Student: The target is a BRCT domain-containing protein from Lactobacillales: MKNEYVVFTGTLLSMTRQQAKALVYSLGGICQSTVTQKTTLLVSGISTIDLLTNDSCSEKRKEVENLIAKGYLISIINEKEFLNLANLKLNKLVNNSY

The starting binder is a nanobody: DVQLVESGGGLVQPGGSLRLSCAASGFTFSTYIMGWFRQAPGKEREFIGAISDERGLRYYAISERGRFTISRDNSKNTLYLQMNSLRPEDTAVYYCAADRSDGQRRFAAEEVDYWGQGTLVTVSS

Computed backbone of the complex, before any changes:
């Protein structure tokens, strides 16, 4: 995840927020607590499925959508896509290990 | 020299599907952010989506979420746009675009390094 600035929203089923942040850091990425113009990746977990107030989740998604409308490149992915991205990076490390 | 050549445009009925291709040459395809724009008559060129270099992350304009899928095949130096559930308002000239992924955070039309010639998509009953 080199050069990725990652914001998490909602709840991941496979790991805690702290575990997810550690994974991002270990793979060369940066975690952000808020969406900024540097943000490249919004990882959307399960909280919108519960149908009720997740104001933090709604705010992060709204801000990302505003930045996308201004032409910023931000990818919105789910947990499966996040795990697949991490897996791809790990596979590259395995193939390049000495 | 750099060339981006779009193909796959044409006439399609509403609700139909179409797959656009962009064959690229003259640069190291895998190091560029590749994207699609469209321009309807009398409108400004509109960003549709982009796909990152070797990481393969996809970016879409809000208006196009769910109907369009962007992909790339670095072994064939080709960018794709799969368009489903087409509507008459999707009628436009579709452009392939390339920009170096050297720290840019925007894929705006005024900052694109290379453009294709465009391919016309007409959605009409």
């Amino acid at each position: 995840m080199k050069n990725e600035y990652v914001v998490f929203t909602g709840t991941l089923l496979s790991m805690t927020r702290q575990q997810a942040k550690a994974l991002v850091y270990s793979l060369g990425g940066i975690c952000q607590s808020t969406v900024t113009q540097k943000t490249t990746l919004l990882v959307s977990g399960i909280s919108t499925i519960d149908l009720l107030t997740n104001d933090s989740c709604s705010e992060k998604r709204k801000e990302v959508e505003n930045l996308i409308a201004k032409g910023y490149l931000i990818s919105i992915i789910n947990e499966k896509e996040f795990l697949n991205l991490a897996n791809l990076k790990l596979n590259k490390l395995v193939n390049n290990s000495y | 020299d750099v060339q981006l050549v779009e193909s796959g445009g044409g006439l399609v009925q509403p609700g139909g599907s179409l797959r656009l291709s962009c064959a690229a040459s003259g640069f190291t395809f895998s190091t560029y952010i590749m994207g699609w724009f469209r321009q309807a008559p009398g409108k400004e060129r509109e960003f549709i989506g982009a796909i990152s270099d070797e990481r393969g992350l996809r970016y879409y304009a809000i208006s196009e979420r769910g109907r369009f899928t962007i992909s790339r095949d670095n072994s064939k130096n080709t960018l794709y746009l799969q368009m489903n559930s087409l509507r008459p308002e999707d009628t436009a000239v579709y452009y392939c675009a390339a920009d170096r992924s050297d720290g840019q955070r925007r894929f705006a039309a005024e900052e694109v390094d290379y453009w294709g010639q465009g391919t016309l998509v007409t959605v009409s009953s």

How does it sit?

Tutor: All structures and outcomes here are computed, not measured. Numbering is sequential along each chain, and residues are the binder's unless marked as the target's.

In CDR2, Glu54 and Arg55 form salt bridges with target Lys92 and Glu4, respectively. Leu57 rests on target Leu41, Arg58 makes a backbone hydrogen bond to target Ser75, and Tyr59 lies along target Leu73, Ile74 and Ser75. Framework Ile62 meets target Glu65 and Ile68. In CDR3, Arg105, Arg106 and Phe107 follow the target's Lys70 to Leu73 loop.

Student: The first mutant combines Y59Q and R106H. Tyr59 covers target residues 73 to 75, while Arg106 hydrogen-bonds to the target's Lys70 backbone and touches its Gly71 and Tyr72. What happens?

Tutor: The pair is predicted to weaken binding. No reliable pose emerges, and either substitution could be responsible.

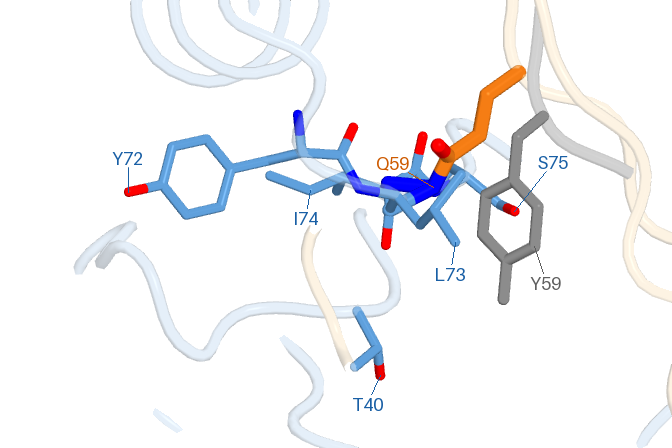
Y59Q, with the old side chain gray, the new one orange, and target residues including Leu73, Ile74 and Ser75 blue. Only one of the repeated predictions is pictured each time, with dashes for its possible hydrogen bonds; only those that persist from model to model count as bonds in the text.

Student: What about Y59R with F107I? Phe107 leans on target Leu73 and shares a backbone hydrogen bond with target Gly71.

Tutor: Predicted binding weakens again. The placement is uncertain, though losing two aromatic rings may cost packing.

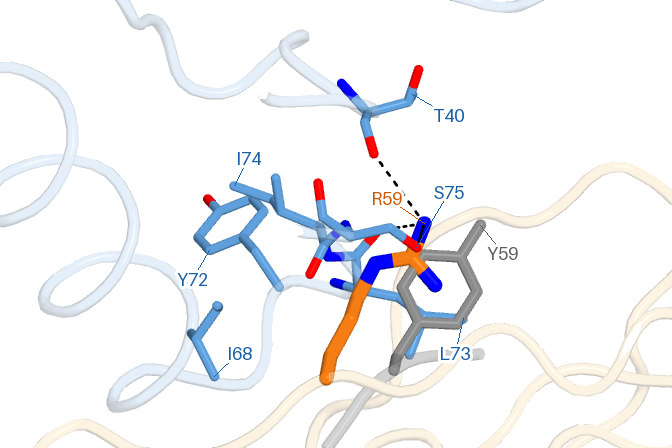
Y59R beside target Leu73, Ile74 and Ser75.

Student: Next come E54D and D99L. Glu54 pairs with target Lys92, and Asp99 in CDR3 has no lasting target contact.

Tutor: This is predicted to strengthen binding greatly and becomes the baseline. Asp54 bridges to both target Lys89 and Lys92, Leu99 makes no steady contact, and Arg55 loses its bridge to target Glu4. The shorter acid may fit the lysine pair better, but I cannot separate its effect from that of D99L.

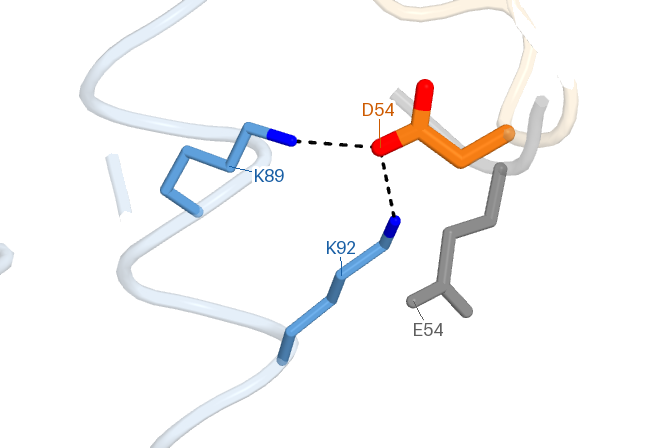
E54D with target Lys89 and Lys92.

Student: On that baseline, what does R105P do? Arg105 hydrogen-bonds to the backbone of target Thr39 and Leu73, touches target Thr40, and also pairs backbone to backbone with target Leu73.

Tutor: It is predicted to weaken binding. Pro105 only grazes target Leu73. Proline has neither a backbone NH nor side-chain donors, which probably explains the missing bonds.

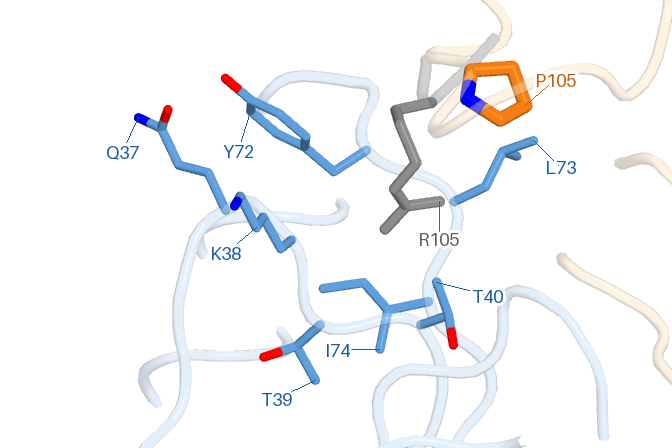
R105P near target Thr39, Thr40 and Leu73.

Student: And L57N with Y59W? Leu57 now rests on target Leu85, and Tyr59 still lies along target residues 73 to 75.

Tutor: Much weaker binding is predicted, with no dependable pose. Polar asparagine may suit the leucine contact poorly, or tryptophan may be too bulky.

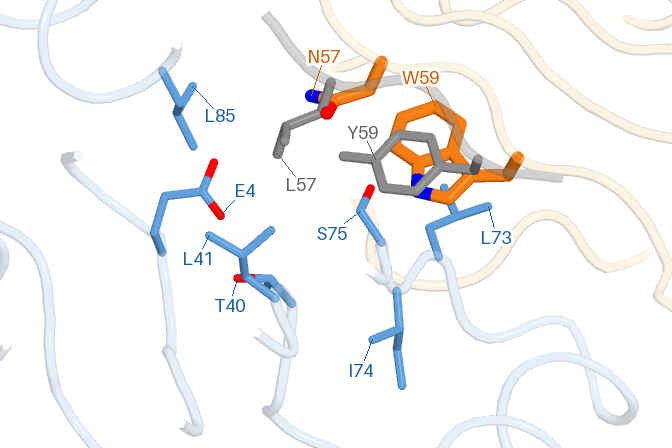
Y59W and L57N with target Leu41, Leu73, Ser75 and Leu85.

Student: Suppose L57D and F107V change the residues touching target Leu85 and Leu73.

Tutor: They are predicted to weaken binding sharply, leaving the pose unresolved. A charge beside one target leucine and a smaller side chain beside the other could both erode hydrophobic packing.

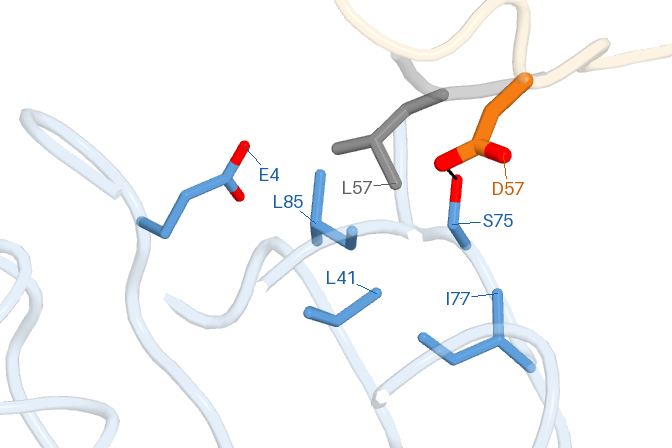
L57D near target Glu4, Leu41 and Leu85.

Student: How about L57Y with R106L, changing the neighbors of target Leu85 and the target's Lys70 loop?

Tutor: Expected binding falls steeply, and no clear placement results. Leucine cannot supply arginine's side-chain hydrogen bonds, and tyrosine might crowd position 57.

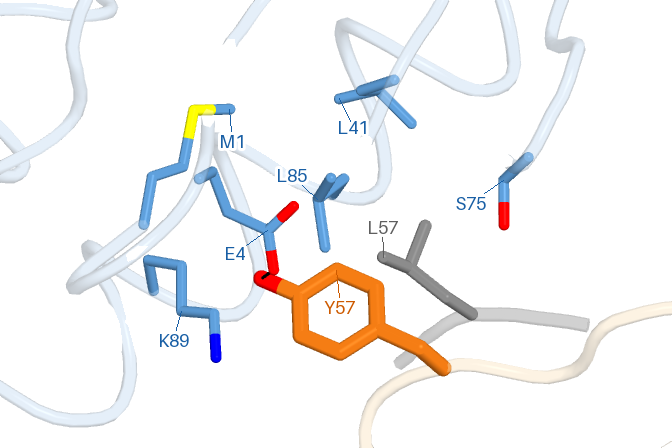
L57Y near target Glu4, Leu41 and Leu85.

Student: Then G56P with Y59F? Gly56 only brushes target Leu85 and Leu88, and the ring along target residues 73 to 75 loses its hydroxyl.

Tutor: Together they are predicted to weaken binding greatly, without a trustworthy pose. Proline could distort CDR2, so this does not show that the hydroxyl itself matters.

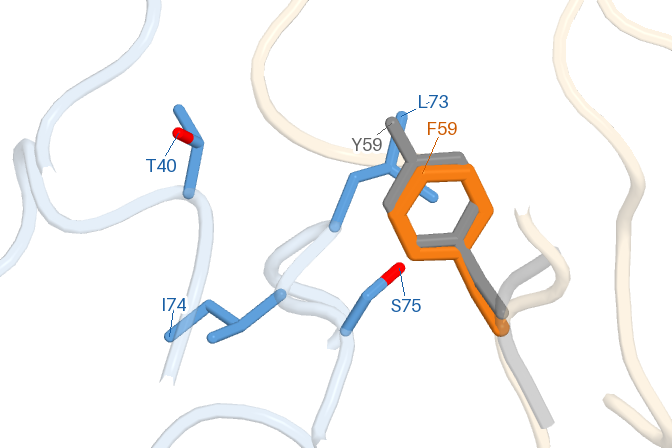
Y59F beside target Thr40, Leu73, Ile74 and Ser75.

Student: R105M and R106H replace both arginines that bond to the target's backbone. What follows?

Tutor: A large predicted weakening. Met105 keeps the target Thr40 contact and the backbone pairing with target Leu73, but loses both side-chain hydrogen bonds. His106 retains its predecessor's contacts, which points toward position 105 without isolating it.

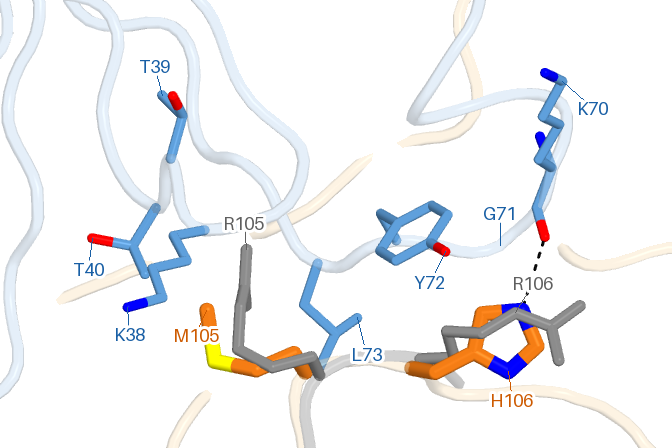
R105M and R106H with target Thr39, Thr40 and Lys70 through Leu73.

Student: What of D54G with D102T? Asp54 pairs with target Lys89 and Lys92, while Asp102 has no regular partner on the target.

Tutor: This mutant is predicted to weaken binding. Neither new residue holds a target contact, so the lost salt bridges are the likelier cause.

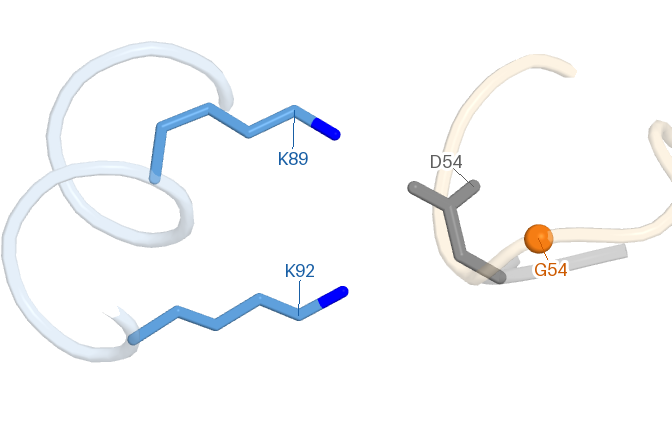
D54G with target Lys89 and Lys92.

Student: How does R105I alone fare, in place of the arginine bonded to target Thr39 and Leu73?

Tutor: Modelled binding weakens. Ile105 touches target Tyr72 and preserves the backbone pairing with target Leu73, but packing apparently cannot replace the side-chain hydrogen bonds.

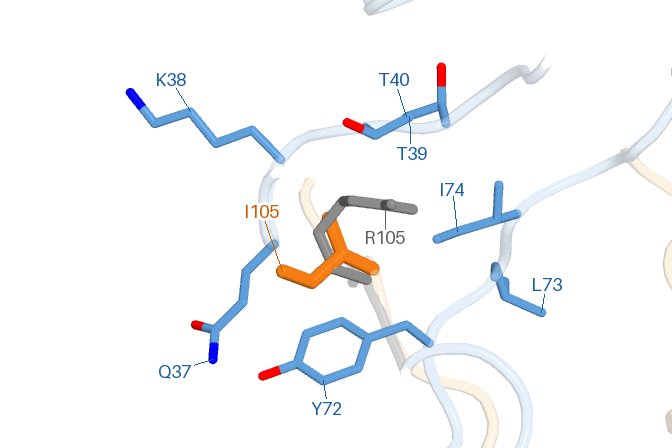
R105I near target Thr39, Tyr72 and Leu73.

Student: And R106E, reversing the charge of the residue bonded to target Lys70?

Tutor: That is also predicted to weaken binding. Glu106 still lies against target Gly71 and Tyr72, but the hydrogen bond disappears, plausibly because a carboxylate cannot donate to a backbone carbonyl.

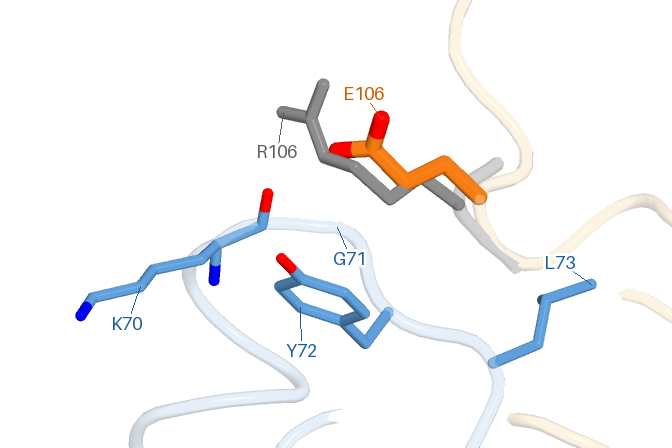
R106E beside target Lys70, Gly71 and Tyr72.

Student: Next is G56F, near target Leu85 and Leu88, with Y59E, along target residues 73 to 75.

Tutor: The prediction is far weaker binding, with no settled pose. Added bulk at 56 or an acid replacing the ring at 59 could be responsible.

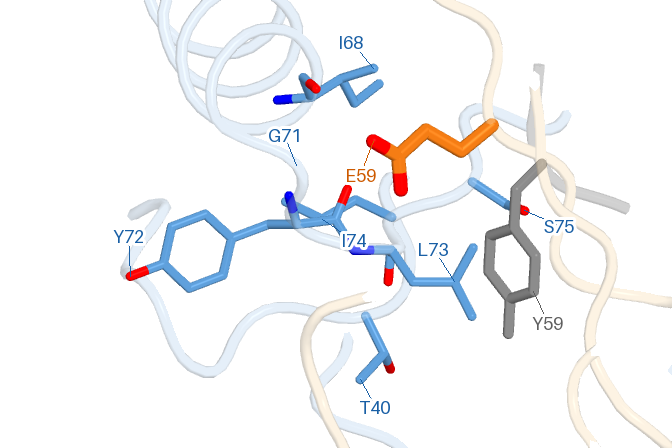
Y59E beside target Leu73, Ile74 and Ser75.

Student: What about A50E with D54S? Ala50 lightly touches target Leu73, and Asp54 bridges the two target lysines.

Tutor: These are predicted to weaken binding severely, and the binder's position is uncertain. Serine gives up the charge facing the lysines, while glutamate may force one against a hydrophobic surface.

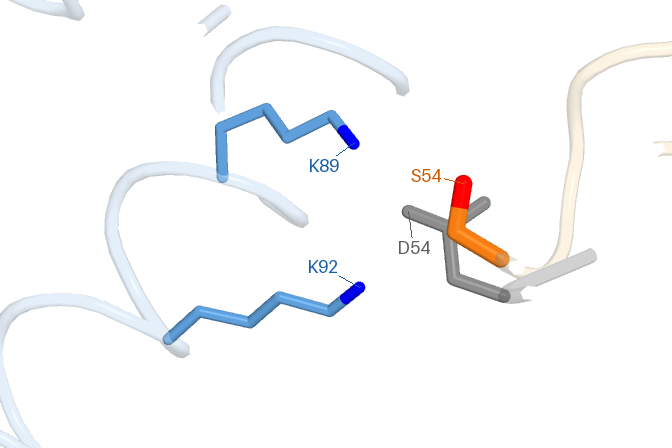
D54S laid onto the earlier design's pose, with target Lys89 and Lys92.

Student: R105G removes the side chain that reaches target Thr39, Thr40 and Leu73. What is the result?

Tutor: Computed binding is much weaker. Gly105 keeps only the backbone pairing with target Leu73, although Ile33 now touches that leucine. Lost side-chain contacts and a more flexible loop may both contribute.

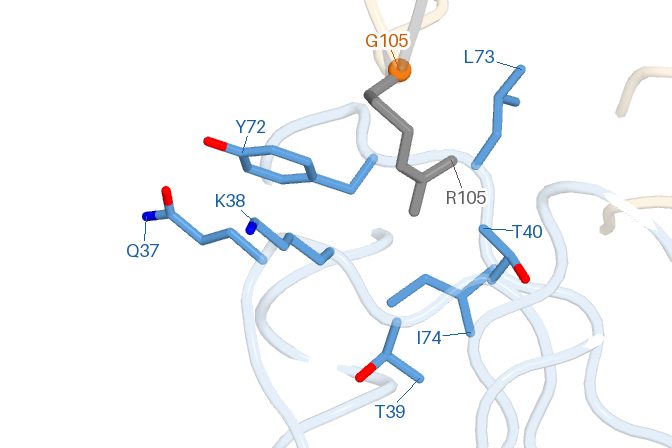
R105G near target Thr39, Thr40 and Leu73.

Student: Now G56D with A108P? Gly56 skims target Leu85 and Leu88, and Ala108 has no stable target contact.

Tutor: The pair is predicted to strengthen binding, and both join the baseline. Asp56 rests against target Leu85 and Lys89 and forms salt bridges with target Lys89 and Lys92. Pro108 makes no steady contact, and Phe107 loses its backbone bond to target Gly71. A second acid at the lysines is a plausible reason, though proline may also help by stiffening CDR3.

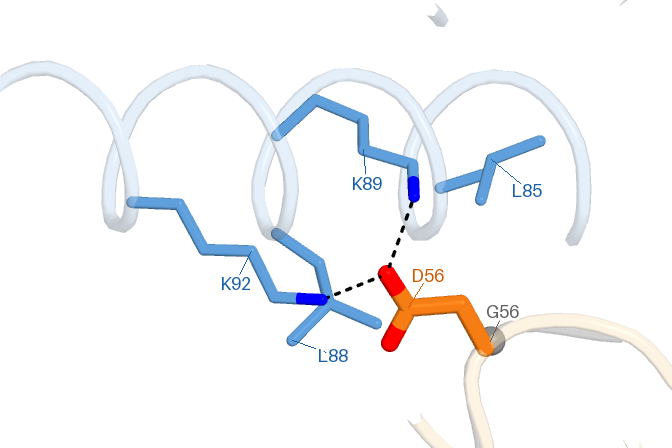
G56D with target Leu85, Leu88, Lys89 and Lys92.

Student: From there, what do D56L and R105K do? Asp56 pairs with those lysines, and Arg105 bonds to target Thr39 and Leu73.

Tutor: They are predicted to weaken binding. Leu56 touches target Leu85, Leu88 and Lys89 without salt bridges, and Lys105 retains only the backbone pairing with target Leu73. Either loss could matter, and positive charge alone seems unable to reproduce arginine's contacts.

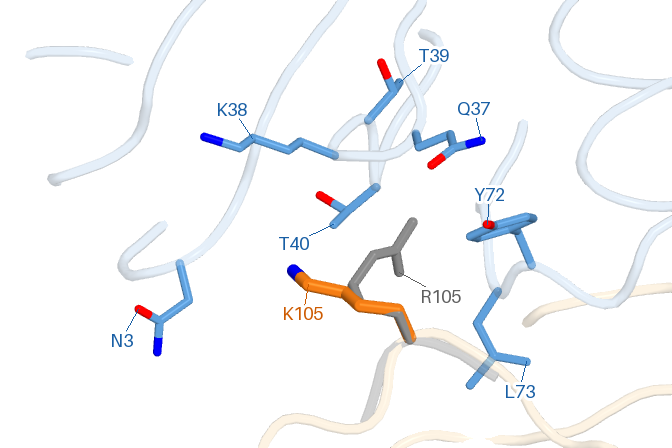
R105K near target Thr39, Thr40 and Leu73.

Student: And F107R, replacing the ring on target Leu73?

Tutor: Predicted binding weakens greatly. Arg107 regains the backbone bond to target Gly71 but leaves target Leu73, which Phe47 now touches. Pro108 meets target Gly71, Arg65 loses contact with target Ile76, and Arg105 trades its side-chain bonds to the target's backbone for a salt bridge with target Glu4. The ring seems to help hold the wider interface in place.

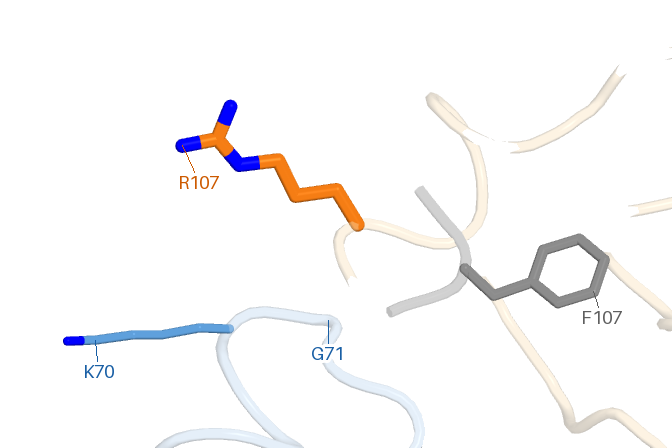
F107R with target Lys70 and Gly71, the old binder laid onto the new pose.

Student: What about R55G? Arg55 has no persistent target contact in this baseline.

Tutor: It is predicted to strengthen binding and is kept. Gly55 has no steady partner either, so contacts do not explain the gain. Glycine might ease the loop's turn, or removing a positive charge near the target's lysines might help.

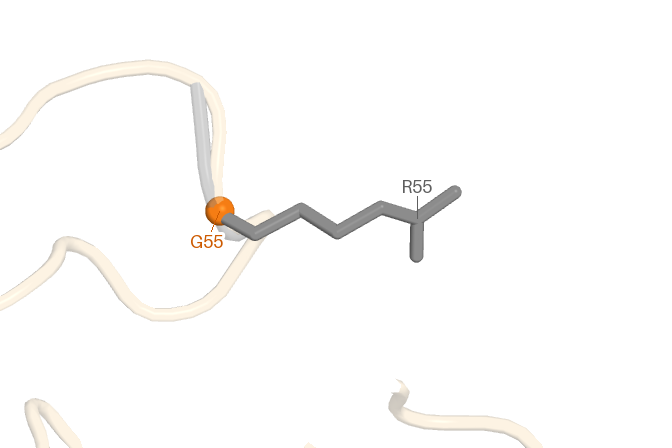
R55G, with no target residue close enough to be drawn.

Student: Which design ranks highest overall?

Tutor: The one carrying E54D, R55G, G56D, D99L and A108P: DVQLVESGGGLVQPGGSLRLSCAASGFTFSTYIMGWFRQAPGKEREFIGAISDDGDLRYYAISERGRFTISRDNSKNTLYLQMNSLRPEDTAVYYCAALRSDGQRRFPAEEVDYWGQGTLVTVSS

It is predicted to bind far more strongly than the start, with a confidently modelled interface.

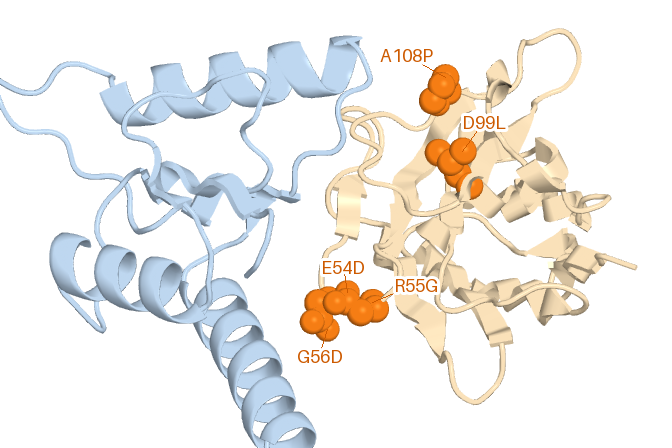
The final complex, target pale blue and binder pale orange, with side chains that differ from the start as orange spheres.

Student: So what does this target want from a binder?

Tutor: The predictions favor aspartates at 54 and 56, facing target Lys89 and Lys92, with glycine between them. Each aspartate arrives alongside another substitution, so their individual credit is inferred.

In CDR3, they favor arginines that donate hydrogen bonds to the target's backbone: in the final design Arg105 reaches target Gln37, Thr39 and Leu73, and Arg106 reaches target Lys70. Phe107 supplies a hydrophobic ring against target Leu73. Single substitutions support all three. Keeping Leu57 against target Leu85 and Tyr59 along target residues 73 to 75 also looks favorable, though that evidence comes only from paired changes.

They disfavor removing the acids facing the lysines, replacing Arg105, putting an acid at 106, or trading the hydrophobic packing residues for charged ones.